The target, a DUF1259 domain-containing protein from Bacillota: MSKTTNIIGGEVITAAPVCVVQRLRNIDATILGRRTRSPLALPFALSFENNIDGRTLNLGETVILQEEINRFLTALRRRGIIVTAVHNHWLFENPRLMYMHWENVGDPVKFARNSIEAAREARLF

The starting design, a 64-residue minibinder: MTFDERAKKAVEEFLKKKGLKAEITSDDDGVFTVNFYPDDPSVEEEVELIKVMLKVQKEELEAQ

Here is the predicted structure of the unmutated complex.
Amino acid sequence: MSKTTNIIGGEVITAAPVCVVQRLRNIDATILGRRTRSPLALPFALSFENNIDGRTLNLGETVILQEEINRFLTALRRRGIIVTAVHNHWLFENPRLMYMHWENVGDPVKFARNSIEAAREARLF
Amino acid sequence: MTFDERAKKAVEEFLKKKGLKAEITSDDDGVFTVNFYPDDPSVEEEVELIKVMLKVQKEELEAQ
């Protein structure tokens, strides 16, 4: 993560580092008939930024199969995590690939553990 | 050593210590993709990796 200072409207803005940890789900998928291992297609990712007194902005994204959505949604909600989006990215994929996003502000280790445990509970891994 | 170099080194040391194999890619913005194929880390191993990354991030912020 590089330290970046940006200039916007004549002001210097120092960007804080963003911690992103990503892995790829092992789904045998095609897009337009072509096999993919792209992180654009198969991510499970968490990001952590803007730490104020030990509380970070925590974001999650995953590729998800239709049959996994409600399990993962329920597991995240049981852990008090806001689910913000459920949608597709691609038009011609096999199997159908959906994407879920979730978020909170809080202890980053707790968010990470809750996210990963919810994913295991929902059988994403 | 840059933040990105420290982060990559820390992840590599973690993987070696745990005996995990993973493909690592990173960029200048500090985004790391860790693909554990064929390994499948436990919940605790995955959380510990995230703790490693958070420690490097905290040290960078404190040095600013």

The binder's second strand pairs with the target strand carrying Val20 and Gln22. Its second helix lies across a nonpolar patch that includes target Val21, Phe48 and Ala112, with target Pro17 toward one end and target Arg23, Arg113 and Arg120 toward the other. All structures and binding outcomes here are computer predictions, not measurements.

What does F36L do in the binder's second strand?

Result: The mutant ranks far lower than the starting design and is dropped. Binder Phe36 only grazes target Arg23, yet with leucine the binder cannot be placed reliably. So faint a contact does not explain the loss.

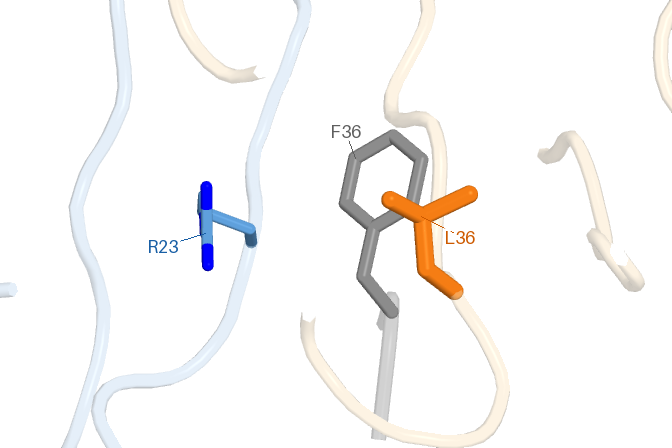
F36L laid onto the earlier pose near target Arg23, with the old side chain gray, the new one orange and target residues blue. The close-ups each come from a single predicted structure, whose polar contacts are dashed; the text counts only contacts that most of the models share.

How does F3L fare in the first helix?

Result: It is predicted to bind more weakly, so phenylalanine stays. Binder Phe3 rests against target Met1 and Pro17, whereas leucine reaches only Met1. Binder Leu54 and Gln57 also lose contacts with target Phe48, and binder Glu60 leaves target Pro17. The ring may help seat this end of the binder.

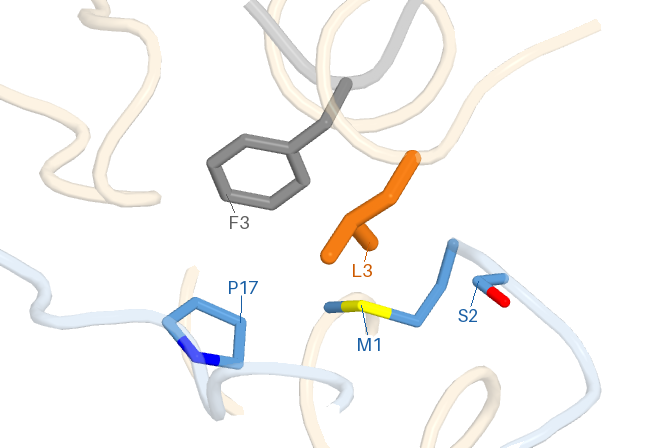
F3L with target Met1, Ser2 and Pro17.

What about P41A, in the loop before the second helix?

Result: The ranking is about the same, and proline is retained. The backbone hydrogen bond from binder Pro41 to target Arg120 disappears, as do the salt bridges from binder Asp40 to target Arg23 and Arg120. These polar links seem to add little here.

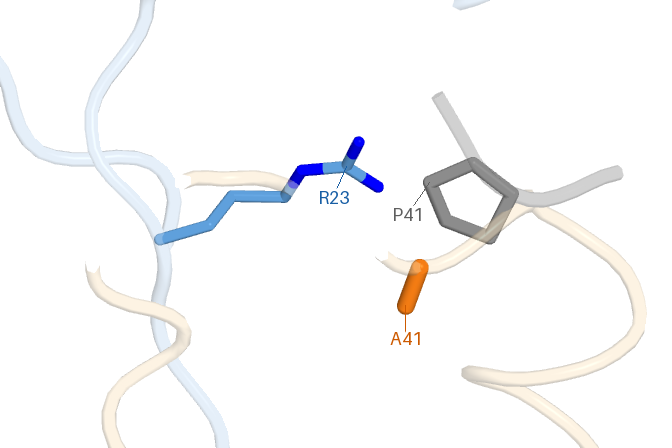
P41A beside target Arg23.

What happens with F32V in the second strand?

Result: This mutant is predicted to bind more tightly and becomes the best design so far. Binder Phe32 pairs through its backbone with target Val20; valine keeps that bond and also pairs with target Val18. Branched next to the backbone, valine favors an extended chain, which may help the two strands align.

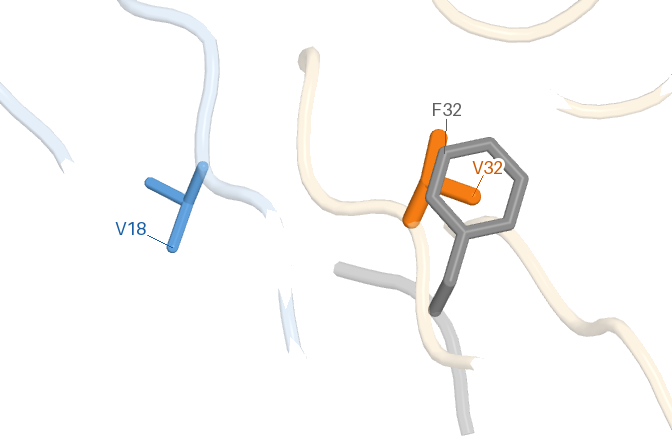
F32V near target Val18, with the old binder laid onto the new pose.

How does the second helix respond to I50R?

Result: Predicted binding is far weaker, and the substitution is discarded. Binder Ile50 nestles among target Val21, Phe48 and Ala112, while the arginine mutant has no dependable placement. The likely cause is a long, charged side chain forced into a nonpolar pocket.

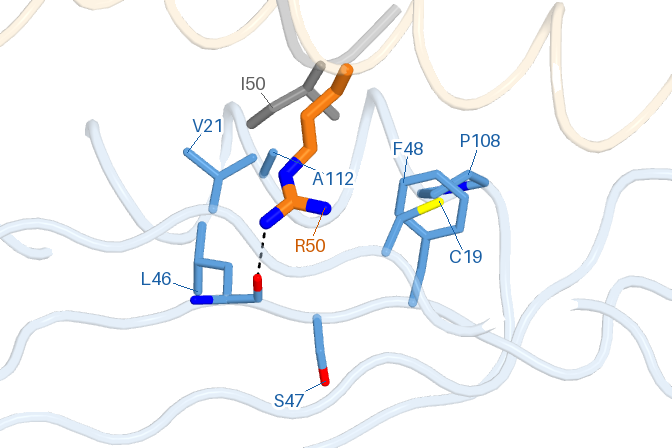
I50R among target Cys19, Val21, Leu46, Phe48, Pro108 and Ala112.

What does P41I do in the loop?

Result: It ranks lower and is not kept. Isoleucine preserves the backbone bond to target Arg120, but binder Thr33 and Asn35 no longer lie against target Gln22, and binder Asp40 loses target Arg23. P41A lost that salt bridge without cost, so looser strand packing is the more plausible cause.

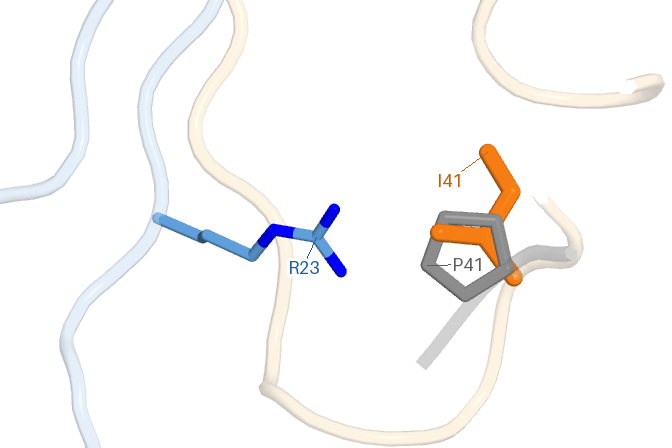
P41I beside target Arg23.

How does Q57M fare, farther along the second helix?

Result: The mutant is predicted to bind more weakly, so glutamine stays. Methionine still touches target Pro17 and Cys19, but cannot reproduce the hydrogen bonds from binder Gln57 to the backbone of target Pro17 and Phe48. Binder Asn35 also loses packing against target Gln22. The target backbone here appears to need a polar partner.

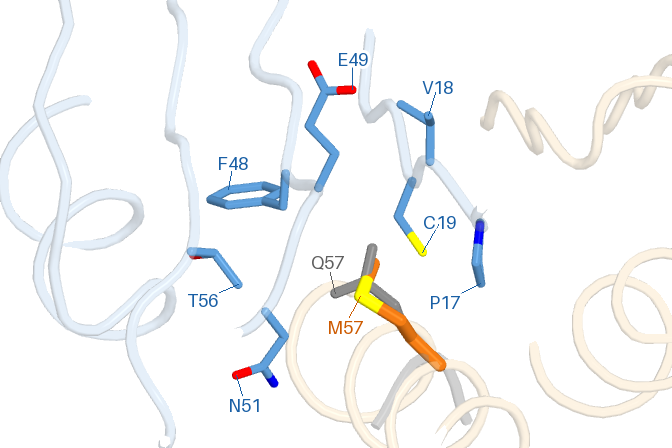
Q57M with target Pro17, Cys19, Phe48 and their neighbors.

What comes of F3L/V31F/K51V, spanning both helices and the second strand?

Result: The combination ranks far lower and is dropped. Binder Phe3, Val31 and Lys51 had contacted target Pro17, Val18 and Val109, respectively; now no trustworthy complex emerges. Any relief from removing the lysine's charge near target Arg113 is evidently outweighed. F3L was unfavorable alone, but the blame cannot be apportioned.

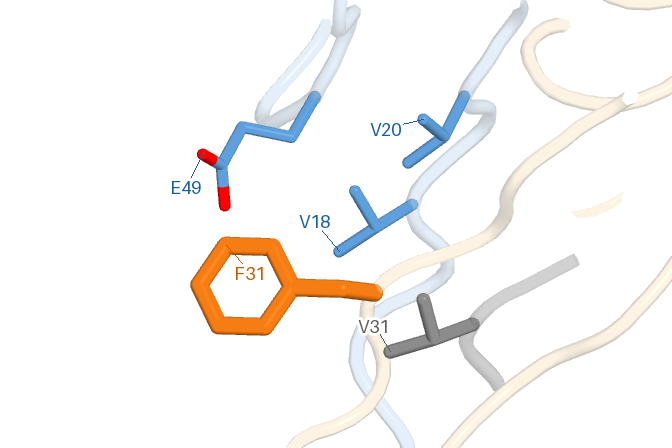
V31F laid onto the earlier pose, with target Val18, Val20 and Glu49.

And N35L/F36L/E44D, in the second strand and second helix?

Result: Binding is predicted to be far weaker, and the set is rejected. Beforehand, binder Asn35 and Phe36 hydrogen-bond to target Gln22, the ring touches target Val21, and binder Glu44 forms a salt bridge with target Arg113. The mutant's position on the target is uncertain. This resembles F36L alone, though losing the polar asparagine may contribute.

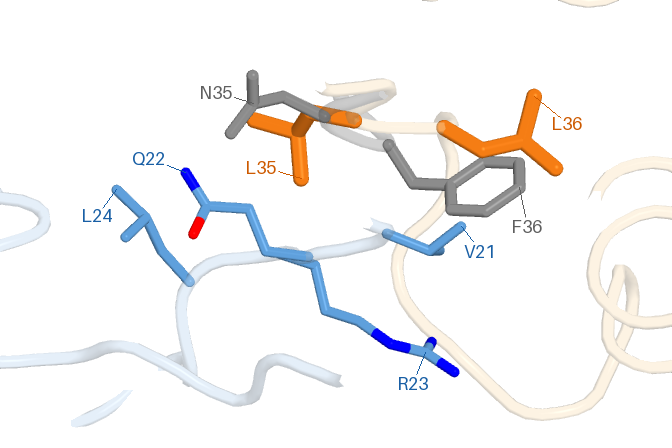
F36L and N35L laid onto the earlier pose, with target Val21, Gln22, Arg23 and Leu24.

What does D29L do in the loop before the second strand?

Result: The ranking hardly moves, and leucine is not adopted. Binder Asp29 only brushes target Ala15 and Ala16. Leucine gains a backbone hydrogen bond with that Ala16, but binder Glu46 and Met53 lose contact with target Val21, so gain and loss may cancel.

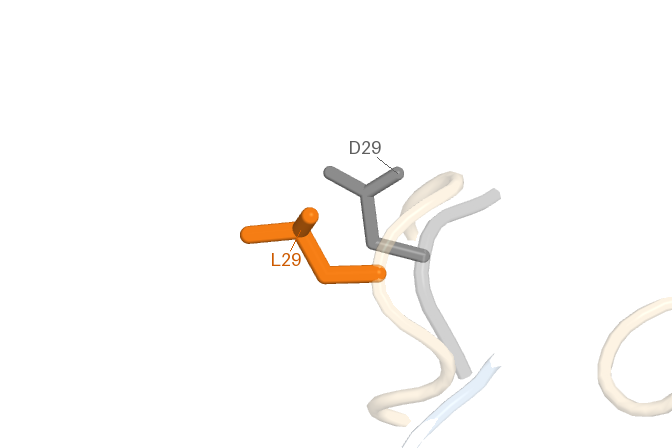
D29L, with no target residue close enough to draw.

What about D29E at the same position?

Result: Predicted binding is essentially unchanged, and aspartate remains. Glutamate carries the same charge on a longer side chain and merely skims target Met1 and Ala16, trading one marginal contact for another.

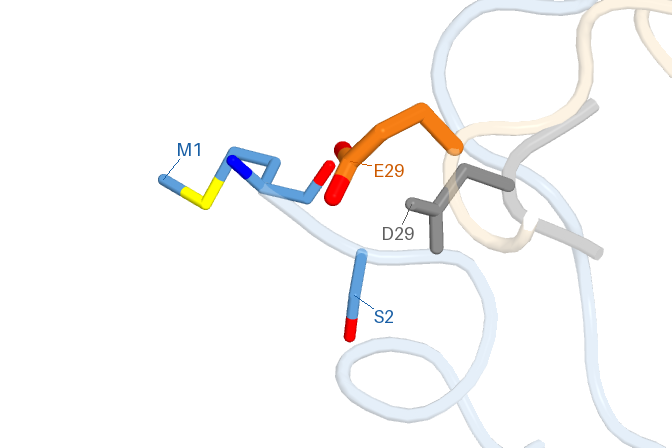
D29E with target Met1 and Ser2.

How does E46Y/V47I/Q57Y fare along the second helix?

Result: It ranks about level with the best design so far and is not carried forward. Binder Tyr46 replaces a salt bridge to target Arg23 with packing, and binder Ile47 adds contact with target Ala112. Binder Tyr57 hydrogen-bonds to the backbone of target Asn50 instead of Pro17 and Phe48. The binder shifts, losing strand bonds at target Val18 and gaining others at target Gln22, apparently an even exchange.

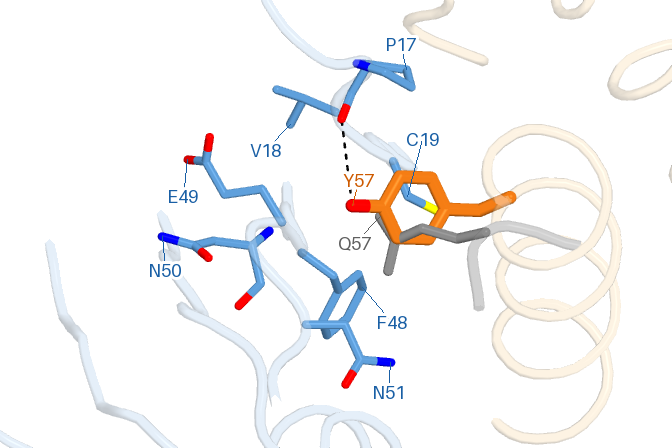
Q57Y with target Pro17, Val18, Cys19, Phe48, Glu49, Asn50 and Asn51.

What happens with D29Y/N35T/K58R, spread over loop, strand and helix?

Result: The mutant ranks higher, and all three substitutions are carried forward. Binder Tyr29 reaches target Ile13 and pairs with the backbone of target Ala16. Binder Thr35, a residue well suited to strands, keeps asparagine's hydrogen bond and packing with target Gln22. Binder Arg58, like lysine, scarcely meets target Asn51. No single substitution can be credited, and D29L made the same backbone bond without a gain.

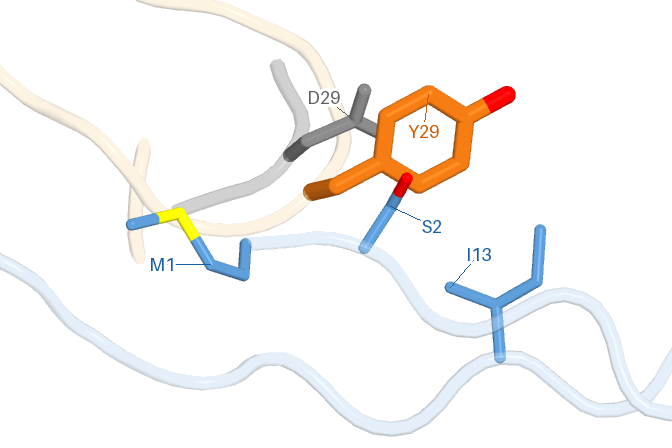
D29Y with target Met1, Ser2 and Ile13.

What does E44D do on its own?

Result: It makes little difference to predicted binding, so glutamate stays. The shorter binder Asp44 still forms the salt bridge with target Arg113, suggesting that either acid can serve.

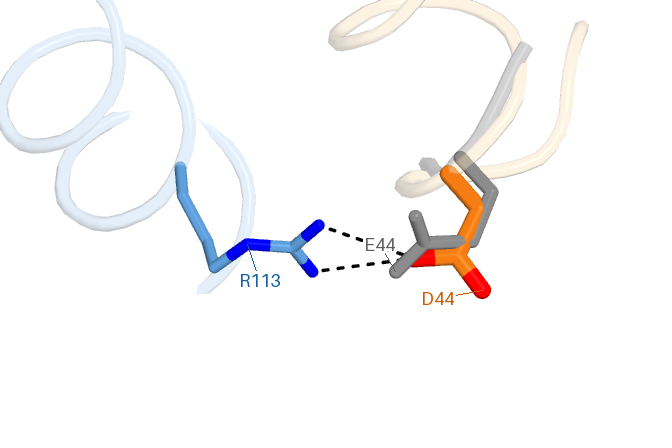
E44D beside target Arg113.

How does P41I fare in this newer design?

Result: This time it ranks about the same, and proline is kept. Binder Ile41 holds the backbone bond to target Arg120 and adds one to target Arg23, while binder Phe36 pairs with target Leu24. These gains may offset binder Tyr29 leaving target Ile13 and binder Asp40 losing target Arg23. Unlike before, packing against target Gln22 survives.

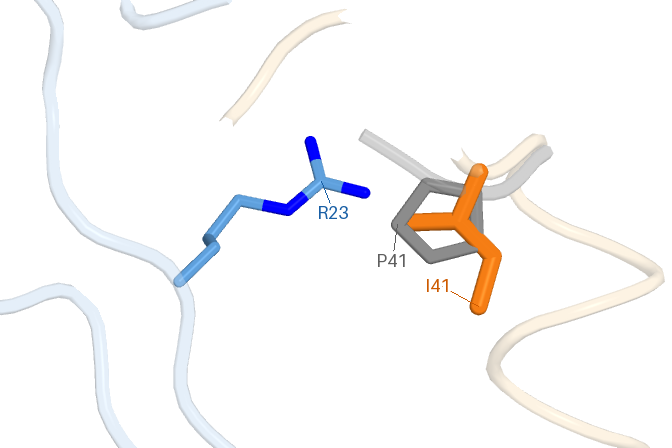
P41I next to target Arg23.

What comes of F36L/P38G/S42T, in the second strand and the loop after it?

Result: It is predicted to bind more tightly and becomes the best design so far. Binder Leu36 keeps the backbone bond with target Gln22, although this position and binder Glu46 both lose contact with target Val21. Binder Gly38, like proline, has no lasting target contact, and binder Thr42, like serine, only grazes target Arg120. The contacts do not explain the gain. The altered loop or earlier substitutions may accommodate a leucine that previously fared badly.

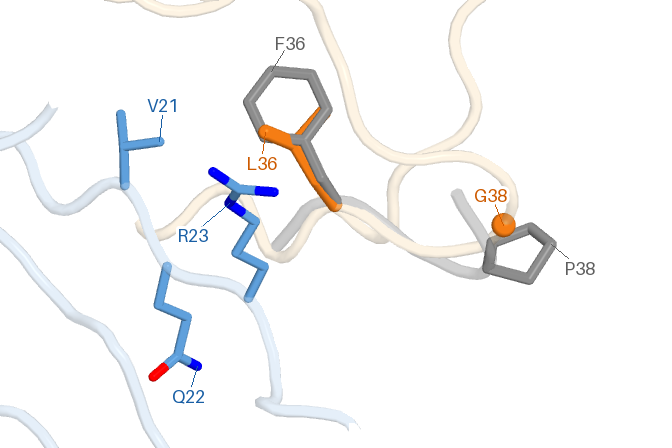
F36L and P38G with target Val21, Gln22 and Arg23.

What does T2Y do near the binder's amino terminus?

Result: The mutant ranks lower and is set aside. Binder Thr2 has no persistent partner, whereas tyrosine settles against target Pro17. Binder Phe3 loses that proline, and binder Gln57 loses both its hydrogen bond there and its contact with target Cys19. Despite new packing by binder Leu36 and Leu54, tyrosine seems to displace more useful interactions.

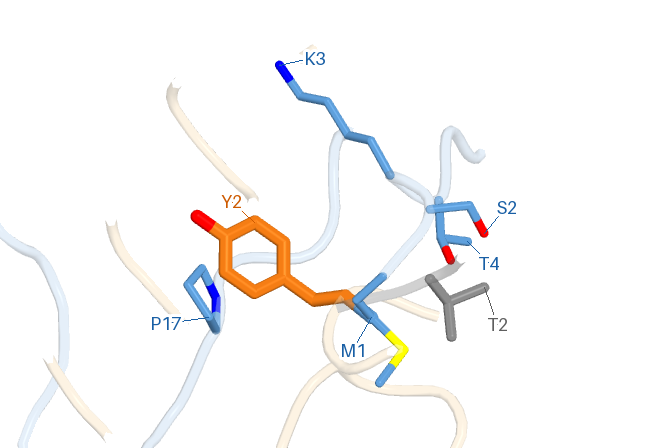
T2Y with target Met1, Ser2, Lys3, Thr4 and Pro17.

And M1L, at the binder's first residue?

Result: The ranking is much the same, and methionine stays. Neither side chain engages the target steadily, consistent with a position outside the interface.

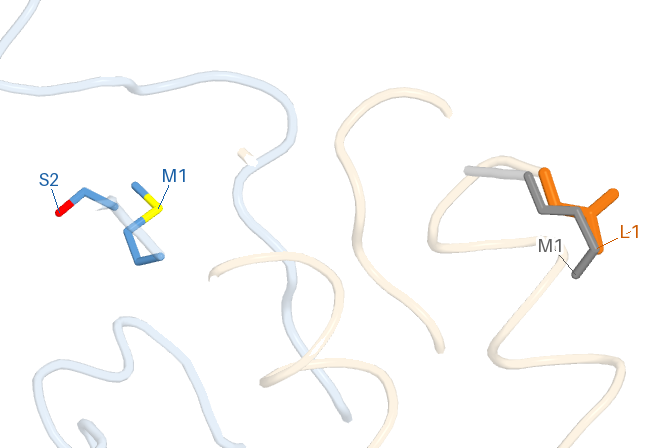
M1L with target Met1 and Ser2.

The best design overall carries D29Y/F32V/N35T/F36L/P38G/S42T/K58R, has a confidently modelled interface and ranks far higher than the start: MTFDERAKKAVEEFLKKKGLKAEITSDDYGVVTVTLYGDDPTVEEEVELIKVMLKVQREELEAQ

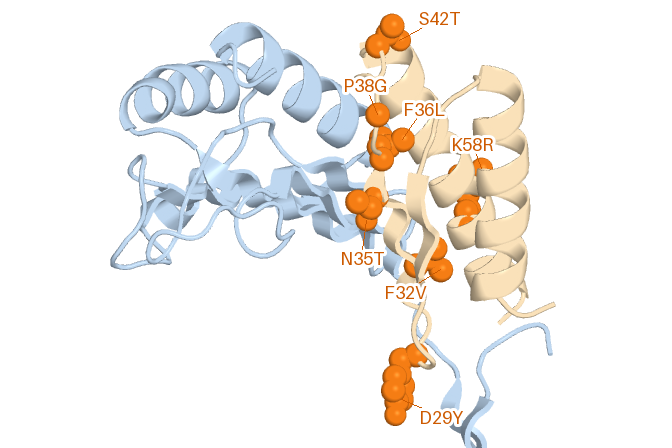
The final complex, with the target pale blue, the binder pale orange and side chains that differ from the start as orange spheres.

The predictions favor a binder whose residues 30 to 36 pair backbone to backbone with target Val18, Val20 and Gln22. Valine suits binder position 32 better than phenylalanine, and a small polar side chain at 35 supplies a hydrogen bond to target Gln22. On the helix, the favored design covers target Cys19, Val21, Phe48 and Ala112 with nonpolar binder Ile50, Met53 and Leu54. Around target Pro17, the predictions prefer an aromatic ring at binder position 3 and a side chain at 57 that can hydrogen-bond to the target backbone. Either acid at binder position 44 complements target Arg113, while the salt bridges from binder Asp40 appear dispensable.

The predictions argue against arginine at binder position 50, methionine at 57, and a bulky residue at 2 that competes for target Pro17. Leucine at binder position 36 calls for care: it ranks far lower alone in the starting design and is favored only alongside changes to the neighboring strand and loop.